Q: An arginine sits in a loop of the target, a DUF3016 domain-containing protein from Gammaproteobacteria, with other basic residues nearby. A 67-residue minibinder is designed to face it.

The target is: MNKIVIYTVIGSLTLLASNFSFAATAEVEWNEPEKYRDIRAGNETRKHFQNRVFKQLGDHFSKLAEQLPEGQTLKVKVTDVDLAGDVNFGGMNQVRIIKRVFSPRLEFSYQLLDKQNQEVTASDVDLKDLGFLDNHLKLRYRNRSFGYEKQMLDDWFSETFMTETIAKN

The starting binder is: QKKFSPEILEELRYLLENESLQDEEIREKIMELVEKDPGKYDTDDPYELMDDAENDVFDAIDAEENQ

Folding the sequences together gives this model.
């Protein structure tokens, strides 16, 4: 009874434990960005601005994912982006104007995979911040590129993965 | 893996804690620090350069404050 079970378990765990552990990562796909509600450039070229949006928000998903257990992968498929504000094409400069009516929105789906590539959780997400001008925006996001969107992602991630983990106990 | 020296980060921390400073003044200070190490960022797009530099500075400050 005891000898056989002990040896089998020890051998199996030893073989599985030989893998390296790496920080959790994010893999972000931008699905059909021509259909997004608002990723319009102001004074930048359309290509440069769109690349900046994808890089900044994609890097932000990766930064958030680092808080997940080692070896996990957060797969994200972004299906809509409506940046806070709106570009004023009729003004003296084509700049993005922040007003209450131009609230930010992010639509995406995600799938979290553990280090054995098995699904931990998955969901469709539709973030809308109608009160974005009333929020306590972190200092690092104030008057900086995509700050409202980054704050929305911070709040979503914390509520989904940090609070939900505790609540599921 | 700090990208700025501890002395520079402490200066930026002091500027950020001083509520009388404008965000433009903070950005100007960040660009002064970038110019002292011009090869640090792999881009010639000024918008991307500022994005990357600001993220690095705030990341480093957040890391020092994390307990």
């Amino acid at each position: 009874m005891n000898k056989i079970v002990i040896y089998t378990v020890i051998g199996s765990l030893t073989l599985l434990a030989s893998n390296f552990s790496f920080a959790a990562t994010a893999e972000v796909e931008w699905n059909e960005p021509e259909k997004y509600r608002d990723i319009r450039a102001g004074n930048e070229t359309r290509k440069h601005f769109q690349n900046r949006v994808f890089k900044q928000l994609g890097d932000h998903f990766s930064k958030l994912a680092e808080q997940l257990p080692e070896g996990q992968t957060l797969k994200v498929k972004v299906t809509d982006v409506d940046l806070a504000g709106d570009v004023n094409f009729g003004g003296m400069n084509q700049v993005r104007i922040i007003k209450r009516v131009f609230s930010p929105r992010l639509e995406f789906s995600y799938q979290l995979l553990d280090k054995q590539n098995q699904e931990v959780t998955a969901s469709d997400v539709d973030l809308k911040d109608l009160g974005f001008l009333d929020n306590h925006l972190k200092l690092r996001y104030r008057n900086r590129s995509f700050g409202y969107e980054k704050q929305m992602l911070d709040d979503w991630f914390s509520e989904t993965f940090m609070t939900e983990t505790i609540a599921k106990n | 893996q700090k990208k700025f020296s501890p002395e520079i980060l402490e200066e930026l921390r002091y500027l950020l804690e001083n509520e009388s400073l404008q965000d433009e003044e903070i950005r100007e200070k960040i660009m002064e620090l970038v110019e002292k190490d011009p090869g640090k960022y792999d881009t010639d797009d000024p918008y991307e350069l500022m994005d990357d530099a600001e993220n690095d500075v705030f990341d480093a400050i957040d890391a020092e404050e994390n307990q």

How do they meet?

A: Mainly through the binder's acidic third helix, which lies against that arginine, Arg144, and the target's Arg52, Lys55, Lys63 and Arg140. All structures and binding effects here are computational predictions, with no experimental measurements behind them.

Q: Each mutant is compared with the working design, the best binder so far. Which way do Tyr47Gly, Glu54Tyr and Asn55Lys together move predicted binding?

A: Downward, with no reliable pose. The binder gives up Tyr47's packing on the target's Glu44 and Arg52, Glu54's salt bridge to Arg144, and Asn55's hydrogen bond to Gln56. Lysine also brings positive charge to a basic surface. Any of these could be responsible.

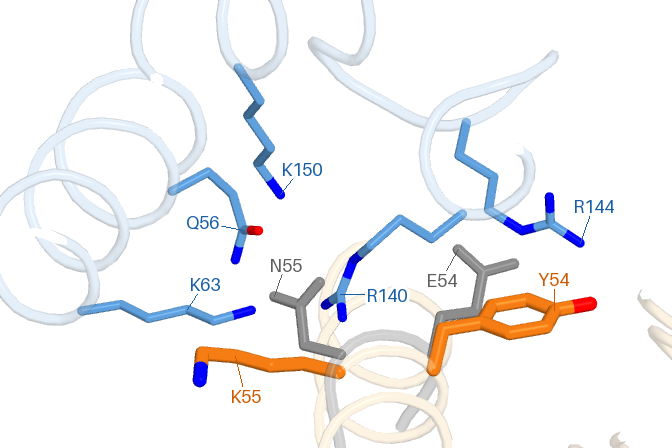
Glu54Tyr and Asn55Lys on the earlier pose, near the target's Gln56, Arg140 and Arg144, with old side chains gray, new ones orange and target residues blue. Dashes in these pictures mark polar contacts in a single prediction; a bond that most other predictions lack is treated as absent in the text.

Q: Does the Lys3Tyr, Glu28Gln and Glu54Gln mutant outperform the working design?

A: No, it is predicted to underperform, and its placement is uncertain. The binder's Lys3 and Glu28 have no steady contacts to lose, while glutamine cannot keep Glu54's salt bridge to the target's Arg144. Their effects cannot be separated.

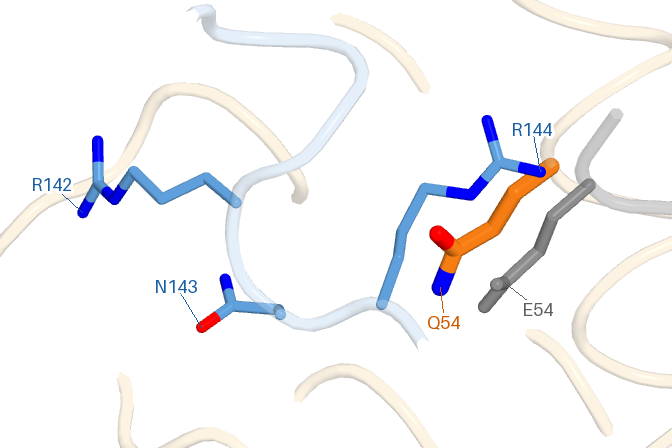
Glu54Gln beside the target's Arg142, Asn143 and Arg144.

Q: Do Arg27Val, Asp51Ile and Asn55Asp make the association less stable?

A: Yes, the modelled association becomes less stable, with no dependable pose. Valine cannot reproduce Arg27's hydrogen bond to the target's Asn143 backbone, nor isoleucine Asp51's bonds to Arg52 and Ser145. Asn55's link to Gln56 is altered too, so no single cause emerges.

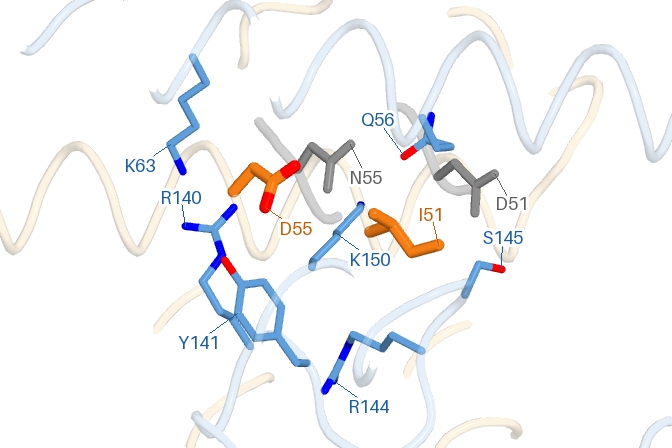
Asp51Ile and Asn55Asp on the earlier pose, near the target's Gln56, Arg144 and Ser145.

Q: Does Asp62Leu strengthen binding?

A: No, predicted binding gets weaker, and the binder finds no clear position. Its Asp62, late in helix 3, forms a salt bridge with the target's Arg140. Leucine has no charge to offer, which probably explains the loss.

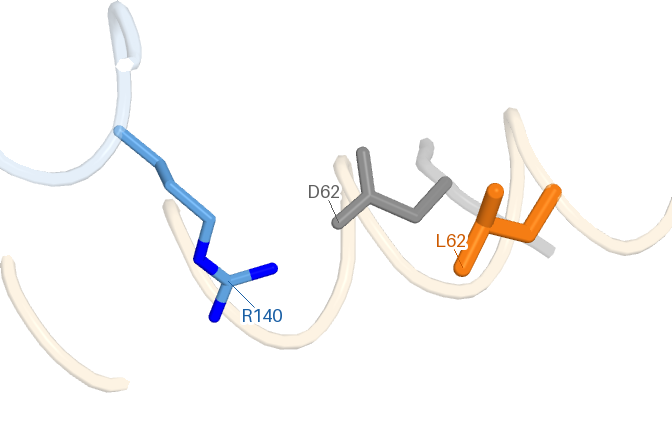
Asp62Leu on the earlier pose, beside the target's Arg140.

Q: Where do Ile26Phe, Tyr47His and Asp59Tyr take predicted binding?

A: Down, without a trustworthy pose. The binder's Ile26 only grazes the target's Arg144, but Tyr47 rests on Glu44 and Arg52, and Asp59 pairs with Lys63 and Arg140. Removing that acid is a plausible cause, though it is not isolated.

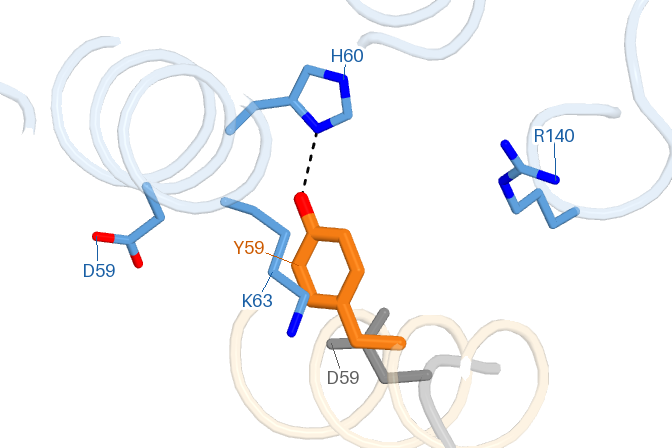
Asp59Tyr near the target's Asp59, His60, Lys63 and Arg140.

Q: Does the Asp45Lys mutant do better than the working design?

A: No, it is expected to bind worse, and its pose is unresolved. The binder's loop residue Asp45 lies near the target's Glu44, so reversing its charge might seem helpful. That contact does not explain the result; perhaps the site's overall positive charge matters more.

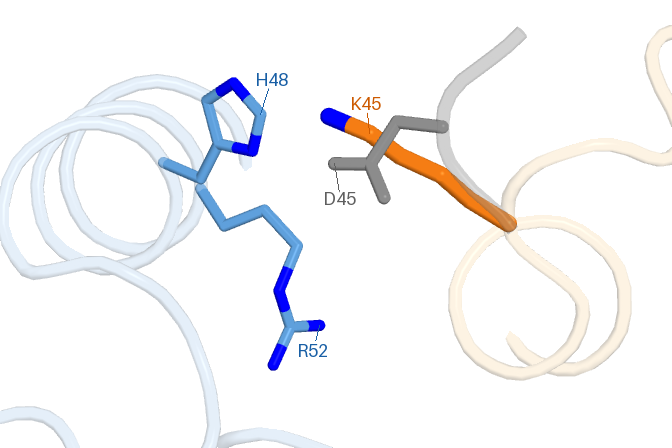
Asp45Lys on the earlier pose, near the target's His48 and Arg52.

Q: Does Ser20Val destabilize the association?

A: No, the computed association becomes more stable, and this mutant becomes the working design. Ser20, in the loop after helix 1, has no steady contact, and valine just brushes the target's Asn143.

The pose shifts, however. The binder's Glu19 gains a hydrogen bond to the target's Asn43, Gln22 to the Asn143 backbone, and Glu54 to the Ser145 backbone. Meanwhile the binder's Leu16 leaves Leu139, and Asp23 leaves Asn143. The benefit probably comes from this reseating.

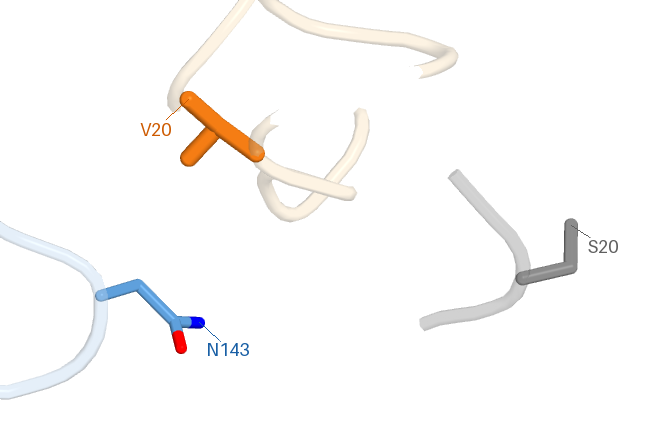
Ser20Val beside the target's Asn143, with the old binder laid onto the new pose.

Q: Do Glu19Tyr, Asn55Asp and Asp62Glu strengthen binding?

A: No, predicted binding weakens, and no convincing pose appears. In the working design, Glu19 hydrogen-bonds to the target's Asn43, Asn55 bonds to Gln56, Arg144 and Lys150, and Asp62 lies against Arg140. With all three changed, the cause remains open.

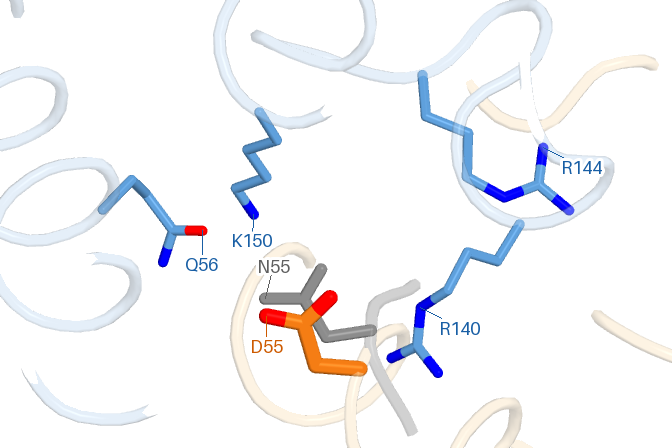
Asn55Asp among the target's Gln56, Arg140, Arg144 and Lys150.

Q: In what direction, if any, does Asp62Pro move binding?

A: Sharply downward in the prediction, leaving the pose undefined. Proline removes the acid beside the target's Arg140 and lacks the backbone hydrogen a helix needs, so it may also distort the end of helix 3.

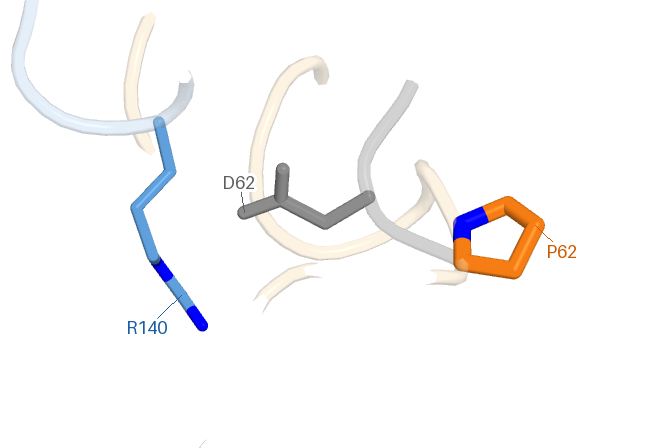
Asp62Pro beside the target's Arg140.

Q: Does the Phe58Tyr mutant outperform the working design?

A: No, it underperforms in the model and has no settled placement. The binder's Phe58, in helix 3, lies against the target's Arg144. Tyrosine adds a hydroxyl at the ring's tip, which may be hard to accommodate there.

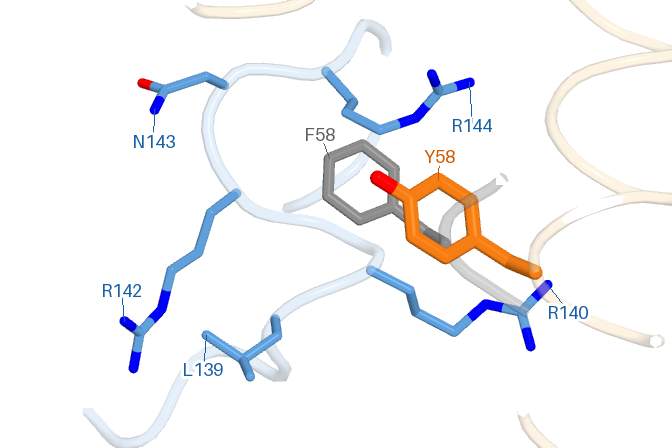
Phe58Tyr near the target's Leu139, Arg140 and Arg144.

Q: Do Glu54Gln, Phe58Trp and Asp62Glu make the association less stable?

A: No, it is predicted to become much more stable, and all three are carried forward. The binder's position 54 trades hydrogen bonds with the target's Ser145 for packing on Arg144. Trp58 covers Leu139 and Arg140, where phenylalanine touches Arg144. The longer Glu62 adds a salt bridge to Arg140, and the binder's Asp59 switches from Arg144 to Arg140, although Asp51 loses Ser145.

A broad ring with acids beside it should suit arginine's flat, charged group, but the credit belongs to the combination.

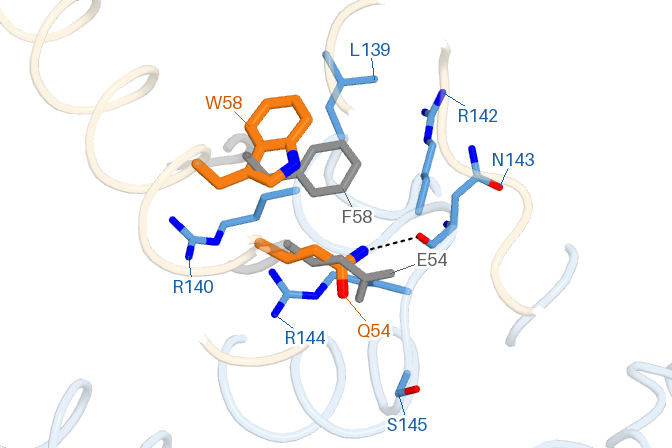
Phe58Trp and Glu54Gln near the target's Leu139, Arg140, Arg144 and Ser145.

Q: Does Asp51Leu strengthen binding?

A: No, computed binding gets far weaker. The binder's Asp51 pairs with the target's Arg52 and touches Gln56; leucine touches Lys55 and Gln56 but loses the salt bridge. The pose shifts, pulling the binder's Asp45 off His48 and Tyr47 off Glu44. New hydrogen bonds from Glu19 and Tyr47 apparently cannot compensate.

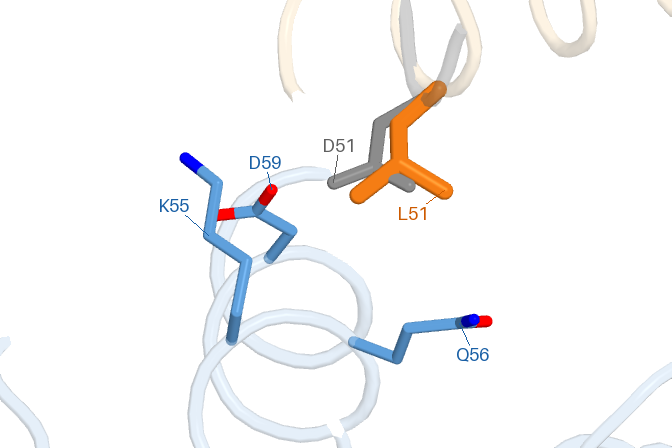
Asp51Leu near the target's Lys55, Gln56 and Asp59, with the old binder laid onto the new pose.

Q: Which way does Glu48Ala move predicted binding?

A: Steeply downward. Neither residue at this helix 3 position makes a steady contact, so direct interactions do not explain it. Elsewhere, the binder's Asp51 and Gln54 gain hydrogen bonds to the target's Ser145, while Gln54 leaves Arg144 and Asp59 loses Arg140. Glu48 may contribute through longer-range attraction.

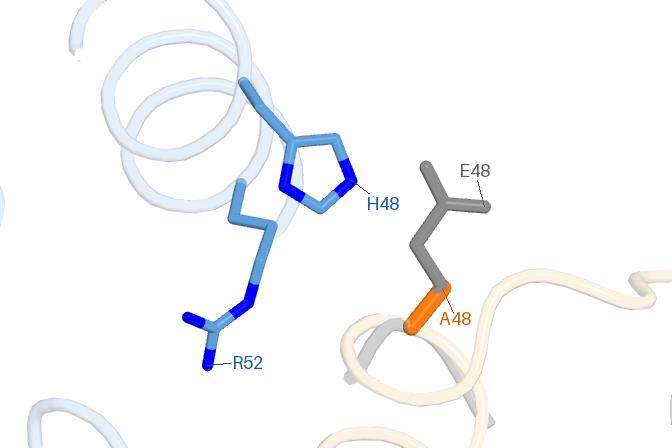
Glu48Ala near the target's His48 and Arg52.

Q: Does Asn55Asp alone outperform the working design?

A: Yes, it is predicted to bind better, and it is kept. The binder's Asn55 hydrogen-bonds to the target's Gln56 and Arg144; aspartate, similar in size but charged, forms salt bridges with Arg140 and Arg144. The binder's Val20 and Leu21 also gain contacts with Asn143. The earlier losses involving this substitution may therefore reflect its companions or a different background.

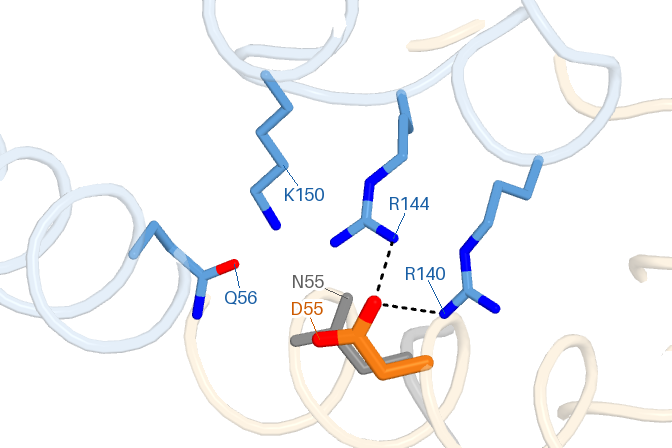
Asn55Asp near the target's Gln56, Arg140, Arg144 and Lys150.

Q: Does Asp51Glu make the association less stable?

A: Yes, much less stable in the prediction. The binder keeps its contacts here with the target's Gln56 and Arg144, but the longer acid forms its salt bridge with Arg144 instead of Arg52. Its Val20 and Gln54 also lose Asn143. As with leucine, losing Arg52 accompanies a large drop, suggesting that reach matters alongside charge.

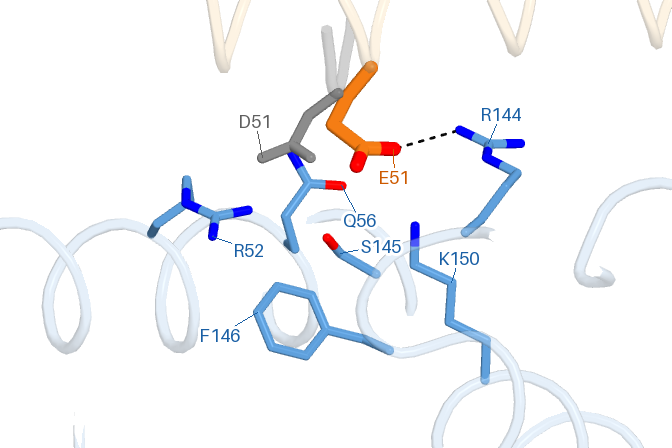
Asp51Glu near the target's Arg52, Gln56 and Arg144.

Q: Does Gln22Lys strengthen binding?

A: No, modelled binding gets weaker. The binder's Gln22 hydrogen-bonds to the target's Asn143 backbone, whereas lysine holds no steady contact. The binder's Val20, Leu21 and Gln54 lose Asn143 too, and its Asp52 approaches the target's like-charged Asp59. Glutamine seems to help hold the two loops together.

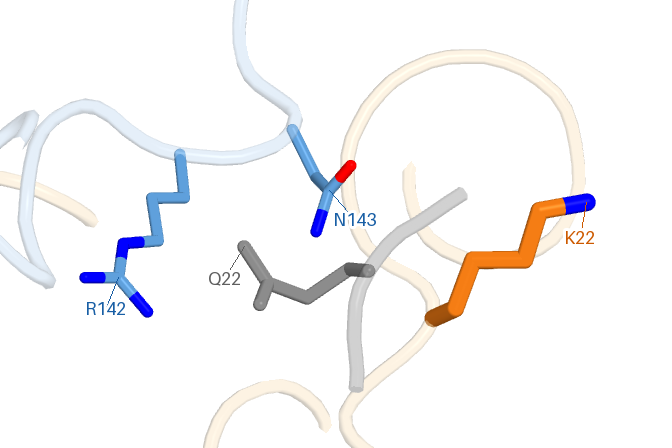
Gln22Lys beside the target's Arg142 and Asn143.

Q: Where do Val20Ser, Ile30Phe and Trp58Phe take predicted binding?

A: Far downward, with no reliable pose. The reversions replace the binder's Val20, which rests on the target's Asn143 and Arg144, and Trp58, which covers Leu139 and Arg140. Ile30 has no steady target contact, but a larger ring might disturb helix 2. Their individual shares are unknown.

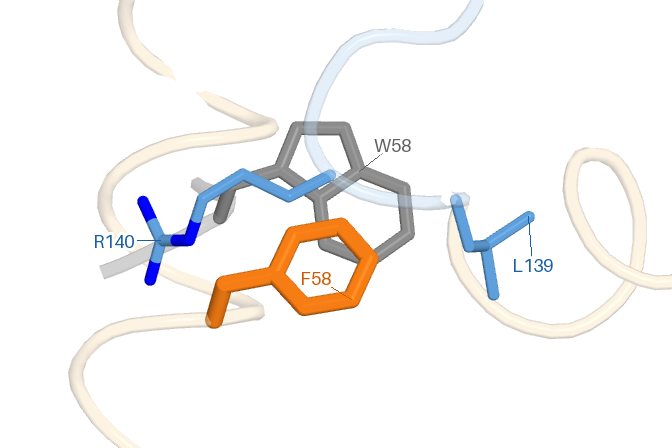
Trp58Phe beside the target's Leu139 and Arg140.

Q: Which design comes out best overall?

A: The one carrying Ser20Val, Glu54Gln, Asn55Asp, Phe58Trp and Asp62Glu. It is predicted to bind far better than the start, with a confidently modelled interface.

Its sequence is: QKKFSPEILEELRYLLENEVLQDEEIREKIMELVEKDPGKYDTDDPYELMDDAQDDVWDAIEAEENQ

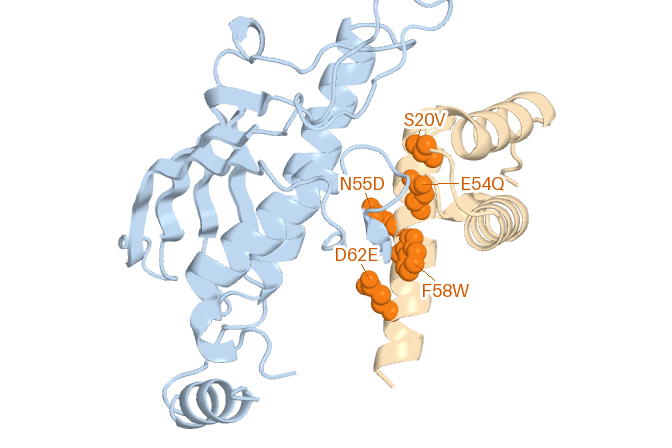
The final complex, with the target pale blue, the binder pale orange and side chains that differ from the start as orange spheres.

Q: What does this target want from a binder?

A: The predictions favor an acidic helix with well-placed charges. The binder's short Asp51 meets the target's Arg52, Asp55 spans Arg140 and Arg144, Asp59 pairs with Lys63 and Arg140, and Glu62 reaches Arg140. Among them, Trp58 covers Leu139 and Arg140 and Gln54 lies on Arg144, though these two and Glu62 gain only as a group.

On one flank, the binder's nonpolar Val20, the Leu21 backbone and the Gln22 amide hold the target's loop at Asn143. On the other, the binder's Asp45 and aromatic Tyr47 meet His48.

The predictions argue against lysine at binder positions 22 or 45, leucine or glutamate at 51, tyrosine at 58, and leucine or proline at 62. They also favor keeping Glu48, even though it makes no steady contact.